Student: A methionine on one strand of our target, small nuclear ribonucleoprotein E, lies in the site covered by a 69-residue minibinder.

The target sequence is: MSSHKATGKKSMLPPINLIFKYLQQQSPVTIWLYEQTQSRIQGKIRGFDEFMNIVIDDAVEISTKDGSKEELGRILLKGDNITLISSLDV

The starting binder is: PPPPPIPIPKSGYVIVLDPEGELYRRDPEALERFIERHKRMLRENGVSVDEPEVFFDEGGFVFLVFQVQ

Co-folded model of the target and the binder:
Amino acid sequence: MSSHKATGKKSMLPPINLIFKYLQQQSPVTIWLYEQTQSRIQGKIRGFDEFMNIVIDDAVEISTKDGSKEELGRILLKGDNITLISSLDV
Amino acid sequence: PPPPPIPIPKSGYVIVLDPEGELYRRDPEALERFIERHKRMLRENGVSVDEPEVFFDEGGFVFLVFQVQ
Repeated sequence: MSSHKATGKKSMLPPINLIFKYLQQQSPVTIWLYEQTQSRIQGKIRGFDEFMNIVIDDAVEISTKDGSKEELGRILLKGDNITLISSLDV
Repeated sequence: PPPPPIPIPKSGYVIVLDPEGELYRRDPEALERFIERHKRMLRENGVSVDEPEVFFDEGGFVFLVFQVQ
């Protein structure tokens, strides 16, 4: 009797590849920050480095409390302040 | 179930990252608590997820990649 299963992680999408895809496709993303749990940043990834410092274009800060929005333009987010990145599929 | 007030992703991925990956590499119980905390946080925000894939990069980050259900 032999095992048929290779390791199951070979087809998983590495996170750097996902982030690079969002950059290439100009996909809007939502970013959560470590010390700002009451707001989100939305925008488009313009560039990033190996420390996950990320330049966001057309950045908007959105309050989770009342939905108010503030346009920030182009900003740099430091990698150690970023908790979470998701695509905005709207 | 309560209606979502804002659009929720129907597919795609959520990427959690933390620069203290070495801590989680050395402490499986801490890693498990990190995963469970983010699963709960995502569900509280209306994002349906199951178990993530865990990645450790050579720069010291840990990443969790959740597939949206």

How do they meet?

Tutor: The binder's first strand pairs with the target's backbone at Thr83 and Ile85, while its side chains reach that methionine, Met52, and the target helix around Pro15. All structures and binding verdicts here are computed predictions, not measurements. Each round mutates the template, meaning the best binder so far.

Student: Round one puts isoleucine in place of Leu17, which touches target Met52, Ile82 and Ile85, and valine in place of Phe63, which touches target Pro15 and Met52. Would this improve our binder?

Tutor: No, a large setback is predicted. There is no reliable bound structure to inspect, but valine may be too short to replace the ring.

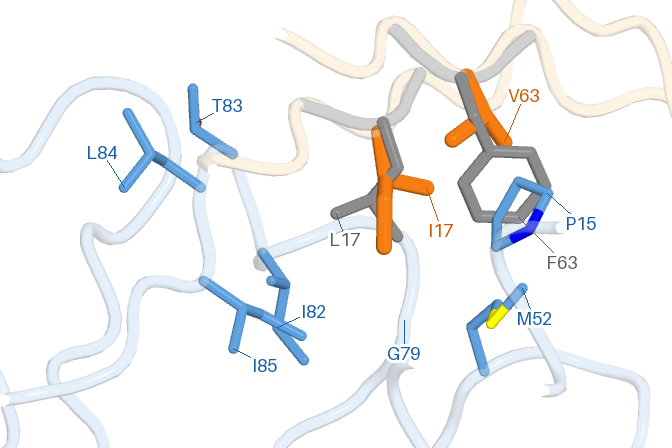
Isoleucine in place of Leu17 and valine in place of Phe63, old side chains gray and new orange, with target residues including Pro15, Met52 and Ile85 in blue. Here and below, any dashes link polar atoms that lie close in one sampled model; the discussion ignores those that don't recur across predictions.

Student: What happens to affinity with arginine in place of Leu42, which grazes target Leu84, and leucine in place of Glu53, which rests on target Met12?

Tutor: Predicted affinity drops sharply, and the binder finds no dependable placement. A charge at a formerly hydrophobic position might disturb its second helix, though neither mutation is isolated.

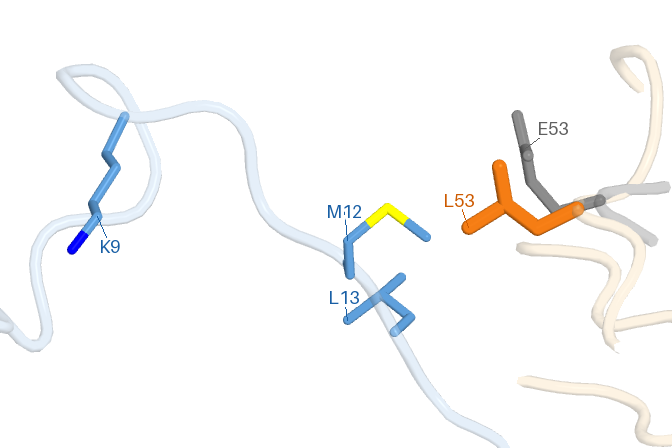
Leucine in place of Glu53, near target Lys9, Met12 and Leu13.

Student: Binder Pro7 meets target Val90, and binder Phe55 covers target Pro14 and Pro15. How would aspartate in place of Pro7 and leucine in place of Phe55 change engagement?

Tutor: Modelled engagement is about the same, so the template stays. Asp7 has no stable partner and Leu55 only brushes target Pro15. The binder shifts, however, and its Tyr13 gains hydrogen bonds to target Ser87, perhaps compensating.

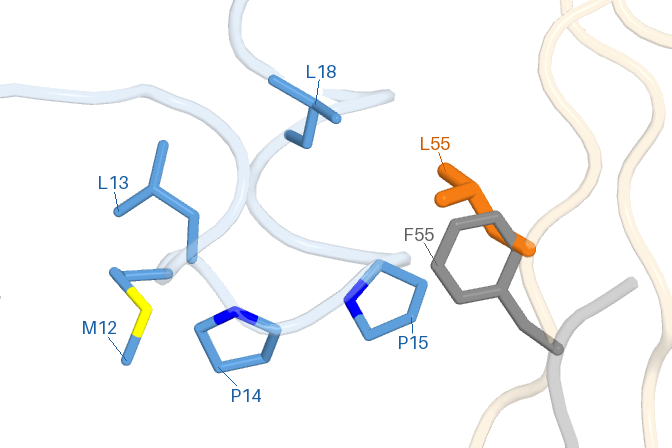
Leucine in place of Phe55, near target Pro14, Pro15 and Leu18.

Student: Next comes valine in place of Ile6, a loop residue with no lasting contact, and phenylalanine in place of Leu17, beside target Met52, Ile82 and Ile85. Would that beat the template?

Tutor: Yes, it is a predicted improvement, and both mutations carry forward. Val6 reaches target Arg40, Ile62 and Thr64. Phe17 adds target Gly79 but loses the backbone hydrogen bond to Thr83, while binder Tyr13 bonds to target Ser87. The gain could come from the loop, the ring or both.

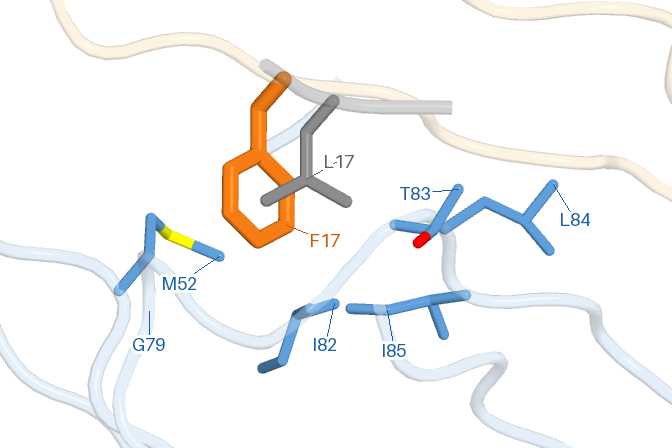
Phenylalanine in place of Leu17, among target Met52, Gly79, Ile82 and Ile85.

Student: Binder Phe55 now touches target His4, Pro14 and Pro15, while its neighbour skims target Ser3 and His4. What do leucine in place of Phe55 and threonine in place of Phe56 do to affinity?

Tutor: They greatly reduce predicted affinity, leaving no convincing complex. Leu55 is tolerated in round three, so Thr56 or the loss of both rings may be responsible, although the template differs too.

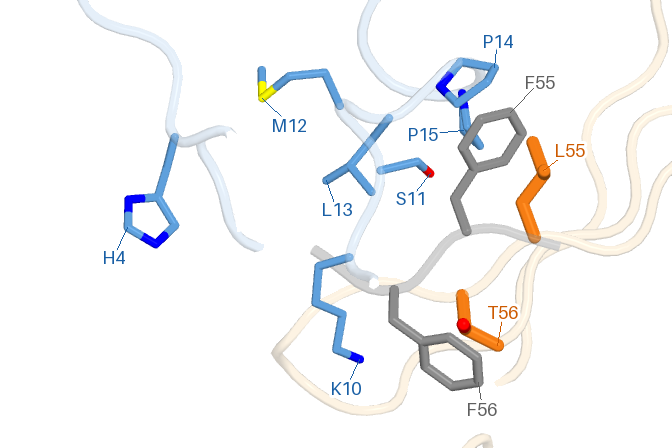
Leucine in place of Phe55 and threonine in place of Phe56, near target His4, Pro14 and Pro15.

Student: How would engagement change with lysine in place of Ser11, lightly touching target Ser87 and Asp89, and serine in place of Asp18, which has no regular target partner?

Tutor: It weakens in the prediction. Lys11 lies against target Asp89 and forms a backbone hydrogen bond with it, while Ser18 stays unengaged. These contacts don't explain the decline.

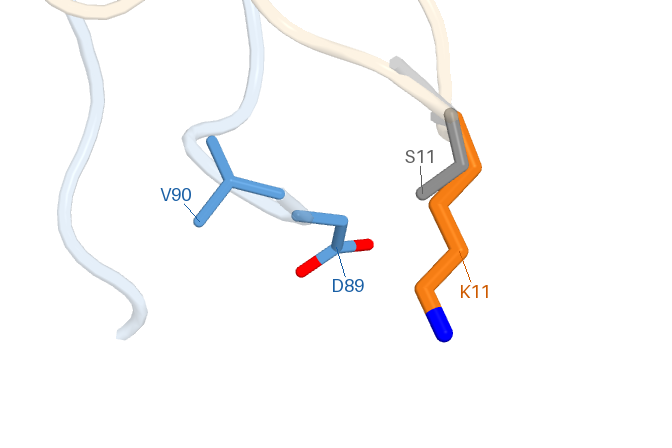
Lysine in place of Ser11, beside target Asp89 and Val90.

Student: Take leucine in place of Pro5, which meets target Thr64 and Asp66, and leucine in place of Phe63, which spans target Pro15, Ile16 and Met52. Is that a better binder?

Tutor: No, the computed setback is large, and its placement is uncertain. Position 63 may need a broad ring as well as hydrophobicity, but losing the rigid proline could also matter.

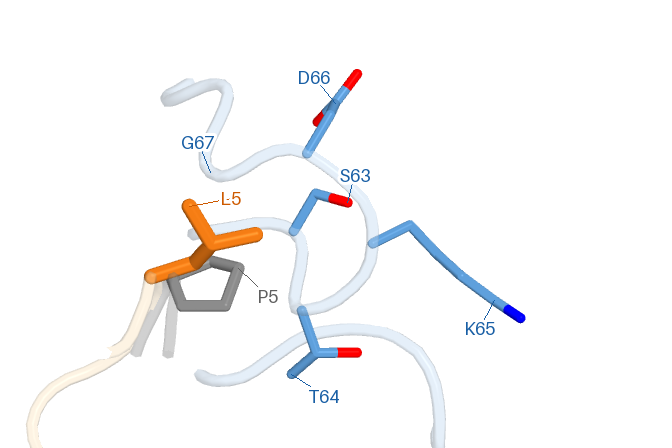
Leucine in place of Pro5, near target Thr64, Lys65 and Asp66.

Student: On the binder's second strand, what happens to affinity with arginine in place of Glu53, against target Met12, and threonine in place of Val54, against target Ala6?

Tutor: Expected affinity hardly moves, and the template is kept. Arg53 grazes target Lys10 and Met12, and Thr54 holds no contact. Tolerance of a charge reversal suggests that the glutamate's charge contributes little.

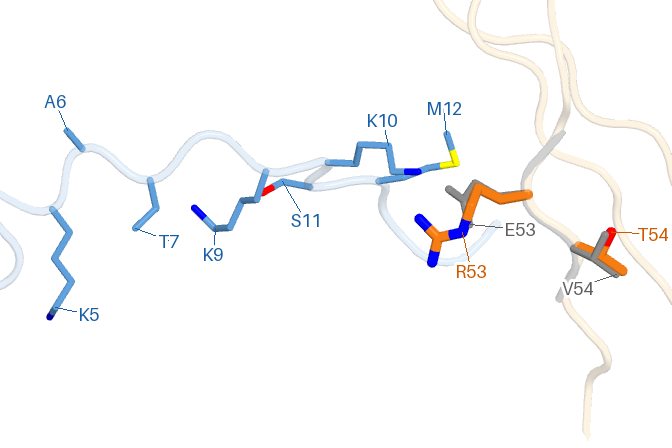
Arginine in place of Glu53 and threonine in place of Val54, near target Ala6, Lys10 and Met12.

Student: How would engagement respond to glutamine in place of Phe55, over target His4, Pro14 and Pro15, with threonine in place of Phe56, at the fringe of target Ser3 and His4?

Tutor: It is predicted to weaken greatly, with no trustworthy arrangement. As in round five, both rings are gone, which may cost interface packing or support for the binder's sheet.

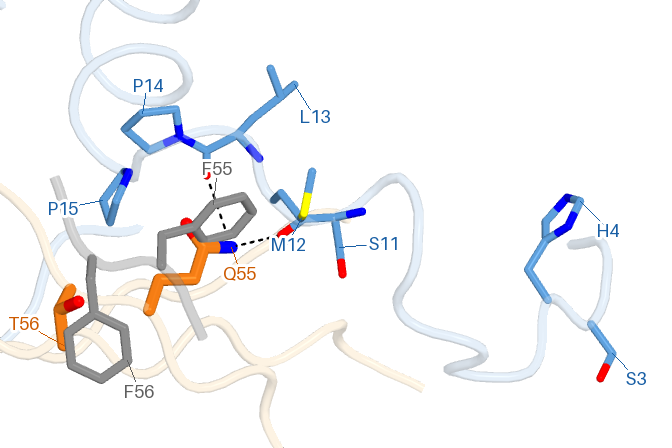
Glutamine in place of Phe55 and threonine in place of Phe56, near target Ser3, His4, Pro14 and Pro15.

Student: Consider tyrosine in place of Pro5, tryptophan in place of Val14 and valine in place of Phe63. On the target, the proline touches Thr64 and Asp66, the old valine Leu84 and Ser86, and the phenylalanine Pro15, Ile16 and Met52. Would switching help?

Tutor: No, it is a major predicted setback, with no credible binding position. Losing Phe63 is again a suspect, though tryptophan might also crowd the paired strands.

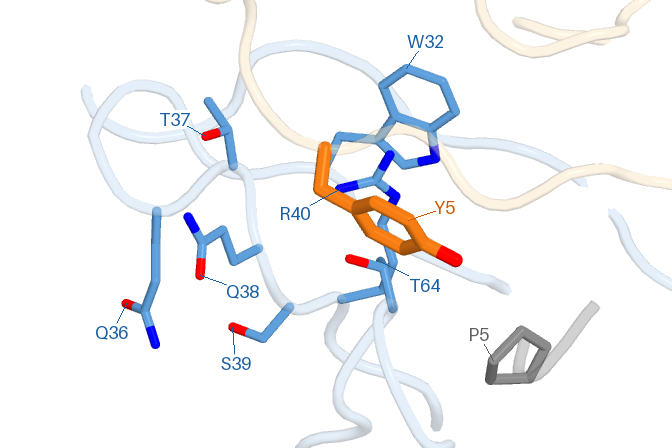
Tyrosine in place of Pro5, with the variant laid onto the earlier design's pose near target Trp32, Arg40 and Thr64.

Student: What do valine in place of Pro7, now against target Leu88, and alanine in place of Val54, against target Ala6, do to affinity?

Tutor: They reduce modelled affinity. Neither new residue keeps a target contact, and binder Pro5 leaves target Thr64 while binder Val6 leaves target Arg40 and Ile62. Pro7 may steady this template's loop, although the starting design tolerates its loss in round three.

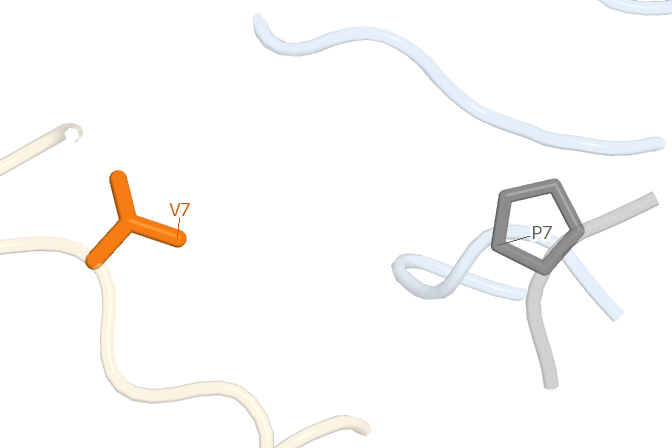
Valine in place of Pro7, with the old binder laid onto the new pose and no target residue close enough to draw.

Student: How would engagement change with leucine in place of Phe17, which contacts target Met52, Gly79, Ile82 and Ile85, and serine in place of Asp57, which has no consistent contact?

Tutor: Predicted engagement strengthens, and this becomes the template. Leu17 regains its backbone hydrogen bond to target Thr83, binder Pro19 meets target Asp80, and binder Phe61 reaches target Gly79, though the bonds to target Ser87 disappear. Leucine may seat this end of the strand better, which would point to Val6 in round four, but Ser57 could also contribute.

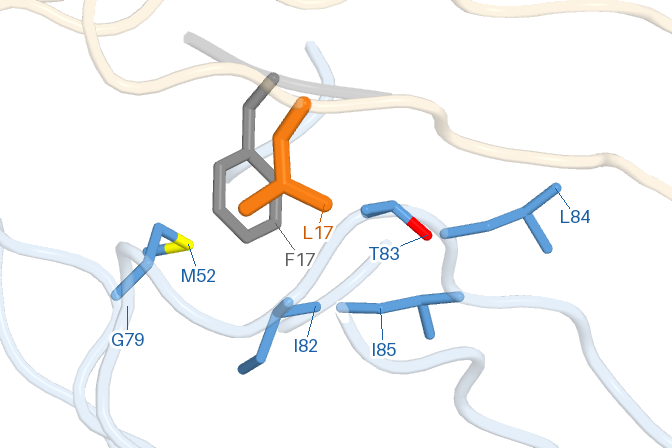
Leucine in place of Phe17, among target Met52, Ile82, Thr83 and Ile85.

Student: Would we gain from phenylalanine in place of Pro5, along target Thr64 to Asp66, and isoleucine in place of Leu17, against target Met52, Ile82, Thr83 and Ile85?

Tutor: No, the prediction is a lateral change, so neither is kept. Phe5 lies along target Lys65 to Gly67. Ile17 retains target Met52, Ile85 and the Thr83 hydrogen bond, which may suffice. That casts more suspicion on Val63 in round one.

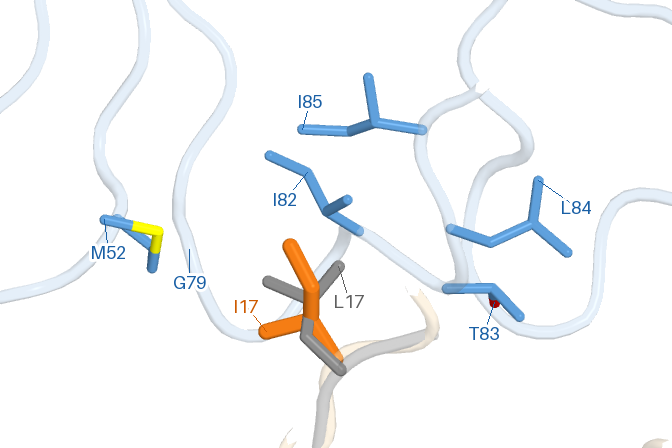
Isoleucine in place of Leu17, near target Met52, Thr83 and Ile85.

Student: Now take lysine in place of Ser11, serine in place of Asp18 and proline in place of Gln67. Ser11 brushes target Asp89, Asp18 is unengaged, and Gln67 grazes target Met12. What happens to affinity?

Tutor: Computed affinity rises, and all three join the template. Lys11 only skims target Leu88, and the other two have no stable target contacts. Elsewhere, binder Tyr13, Val47 and Val68 gain target Ser86, Val90 and Leu88 respectively, while binder Pro5 and Val6 lose contacts. The first two mutations fare worse in round six, so Pro67 or the changed template probably makes the difference.

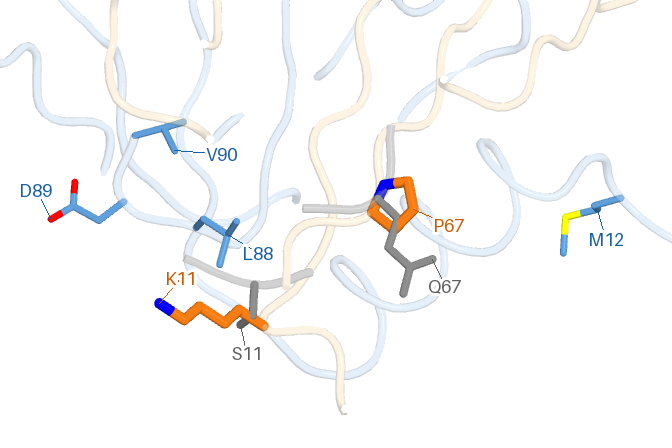
Lysine in place of Ser11 and proline in place of Gln67, with target Met12, Leu88, Asp89 and Val90.

Student: How would methionine in place of both Gly12 and Tyr13, with glutamate in place of Phe63, change engagement? On the target, the glycine brushes Ser87 and Leu88, the tyrosine meets Leu18 and Ser86, and the phenylalanine covers Pro15, Ile16 and Met52.

Tutor: Modelled engagement weakens severely, and no clear binding mode emerges. Burying a carboxylate in that hydrophobic patch is probably costly, though the methionines may share the blame.

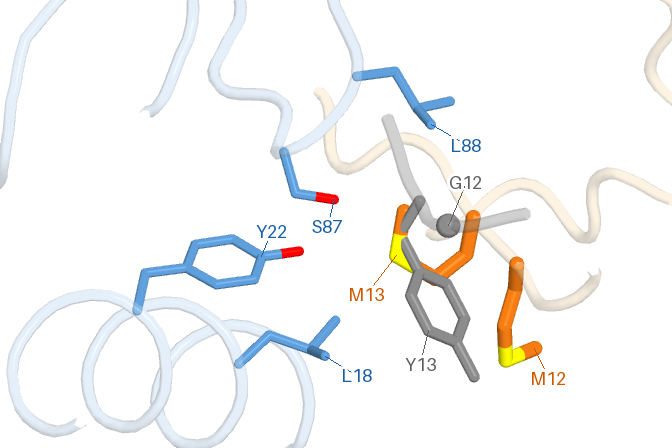
Methionine in place of Gly12 and Tyr13, with the variant laid onto the earlier design's pose near target Leu18, Tyr22, Ser87 and Leu88.

Student: Would arginine in place of Val47, on target Val90, and alanine in place of Phe61, on target Phe51, Met52 and Gly79, improve on the template?

Tutor: No, a large setback is expected. Arg47 keeps target Val90 and adds a hydrogen bond to the Asp89 backbone, but Ala61 loses the ring's contacts. That lost packing is the likelier cause.

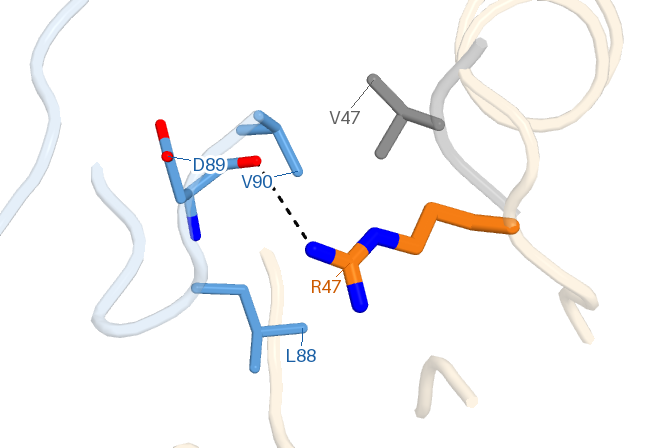
Arginine in place of Val47, with the old binder laid onto the new pose near target Leu88, Asp89 and Val90.

Student: What do arginine in place of Tyr13, leucine in place of Ile15 and glutamate in place of Pro19 do to affinity? On the target, the tyrosine meets Leu18 and Ser86, the isoleucine Leu18, Ile19 and the Ile85 backbone, and the proline Asp80.

Tutor: Predicted affinity falls steeply. Arg13 makes only glancing contacts, Leu15 keeps its backbone bond but trades target Leu18 for Pro15, and Glu19 sits against the similarly charged target Asp80. Repulsion and looser packing plausibly combine.

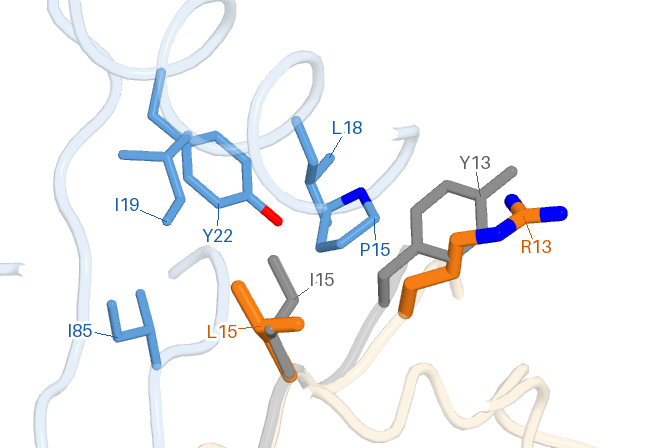
Leucine in place of Ile15 and arginine in place of Tyr13, near target Pro15, Leu18, Ile19, Tyr22 and Ile85.

Student: Which design comes out best overall?

Tutor: The template from round fourteen, predicted to bind far better than the start, with a confidently modelled interface. It carries Val6, Lys11, Ser18, Ser57 and Pro67, with leucine restored at position 17.

Its sequence is: PPPPPVPIPKKGYVIVLSPEGELYRRDPEALERFIERHKRMLRENGVSVDEPEVFFSEGGFVFLVFPVQ

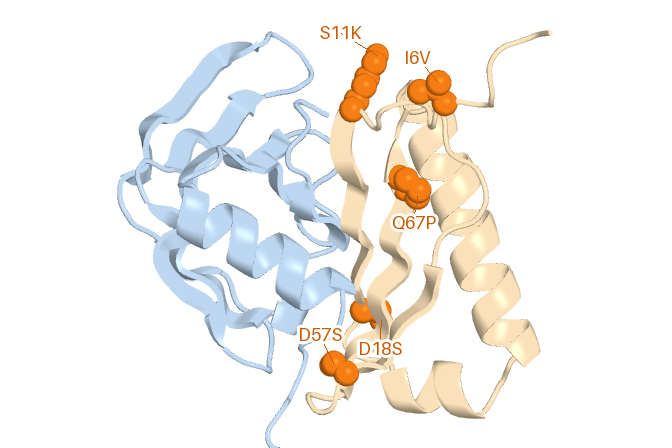
The whole final complex, target pale blue and binder pale orange, with side chains that differ from the start as orange spheres.

Student: So what does this target want from a binder?

Tutor: The predictions favor a paired strand flanked by hydrophobic side chains. Binder Ile15 and Leu17 bond to the backbone of target Ile85 and Thr83 while covering target Leu18, Ile19 and Met52, and isoleucine also appears acceptable at 17. They favor aromatic rings at binder positions 61 and 63, around target Met52, and tyrosine at 13 against target Leu18, although all this evidence comes from combined mutations. They argue against shrinking Phe61 or Phe63, removing the rings at binder positions 55 and 56 together, or placing a negative charge against the target's hydrophobic patch or its Asp80.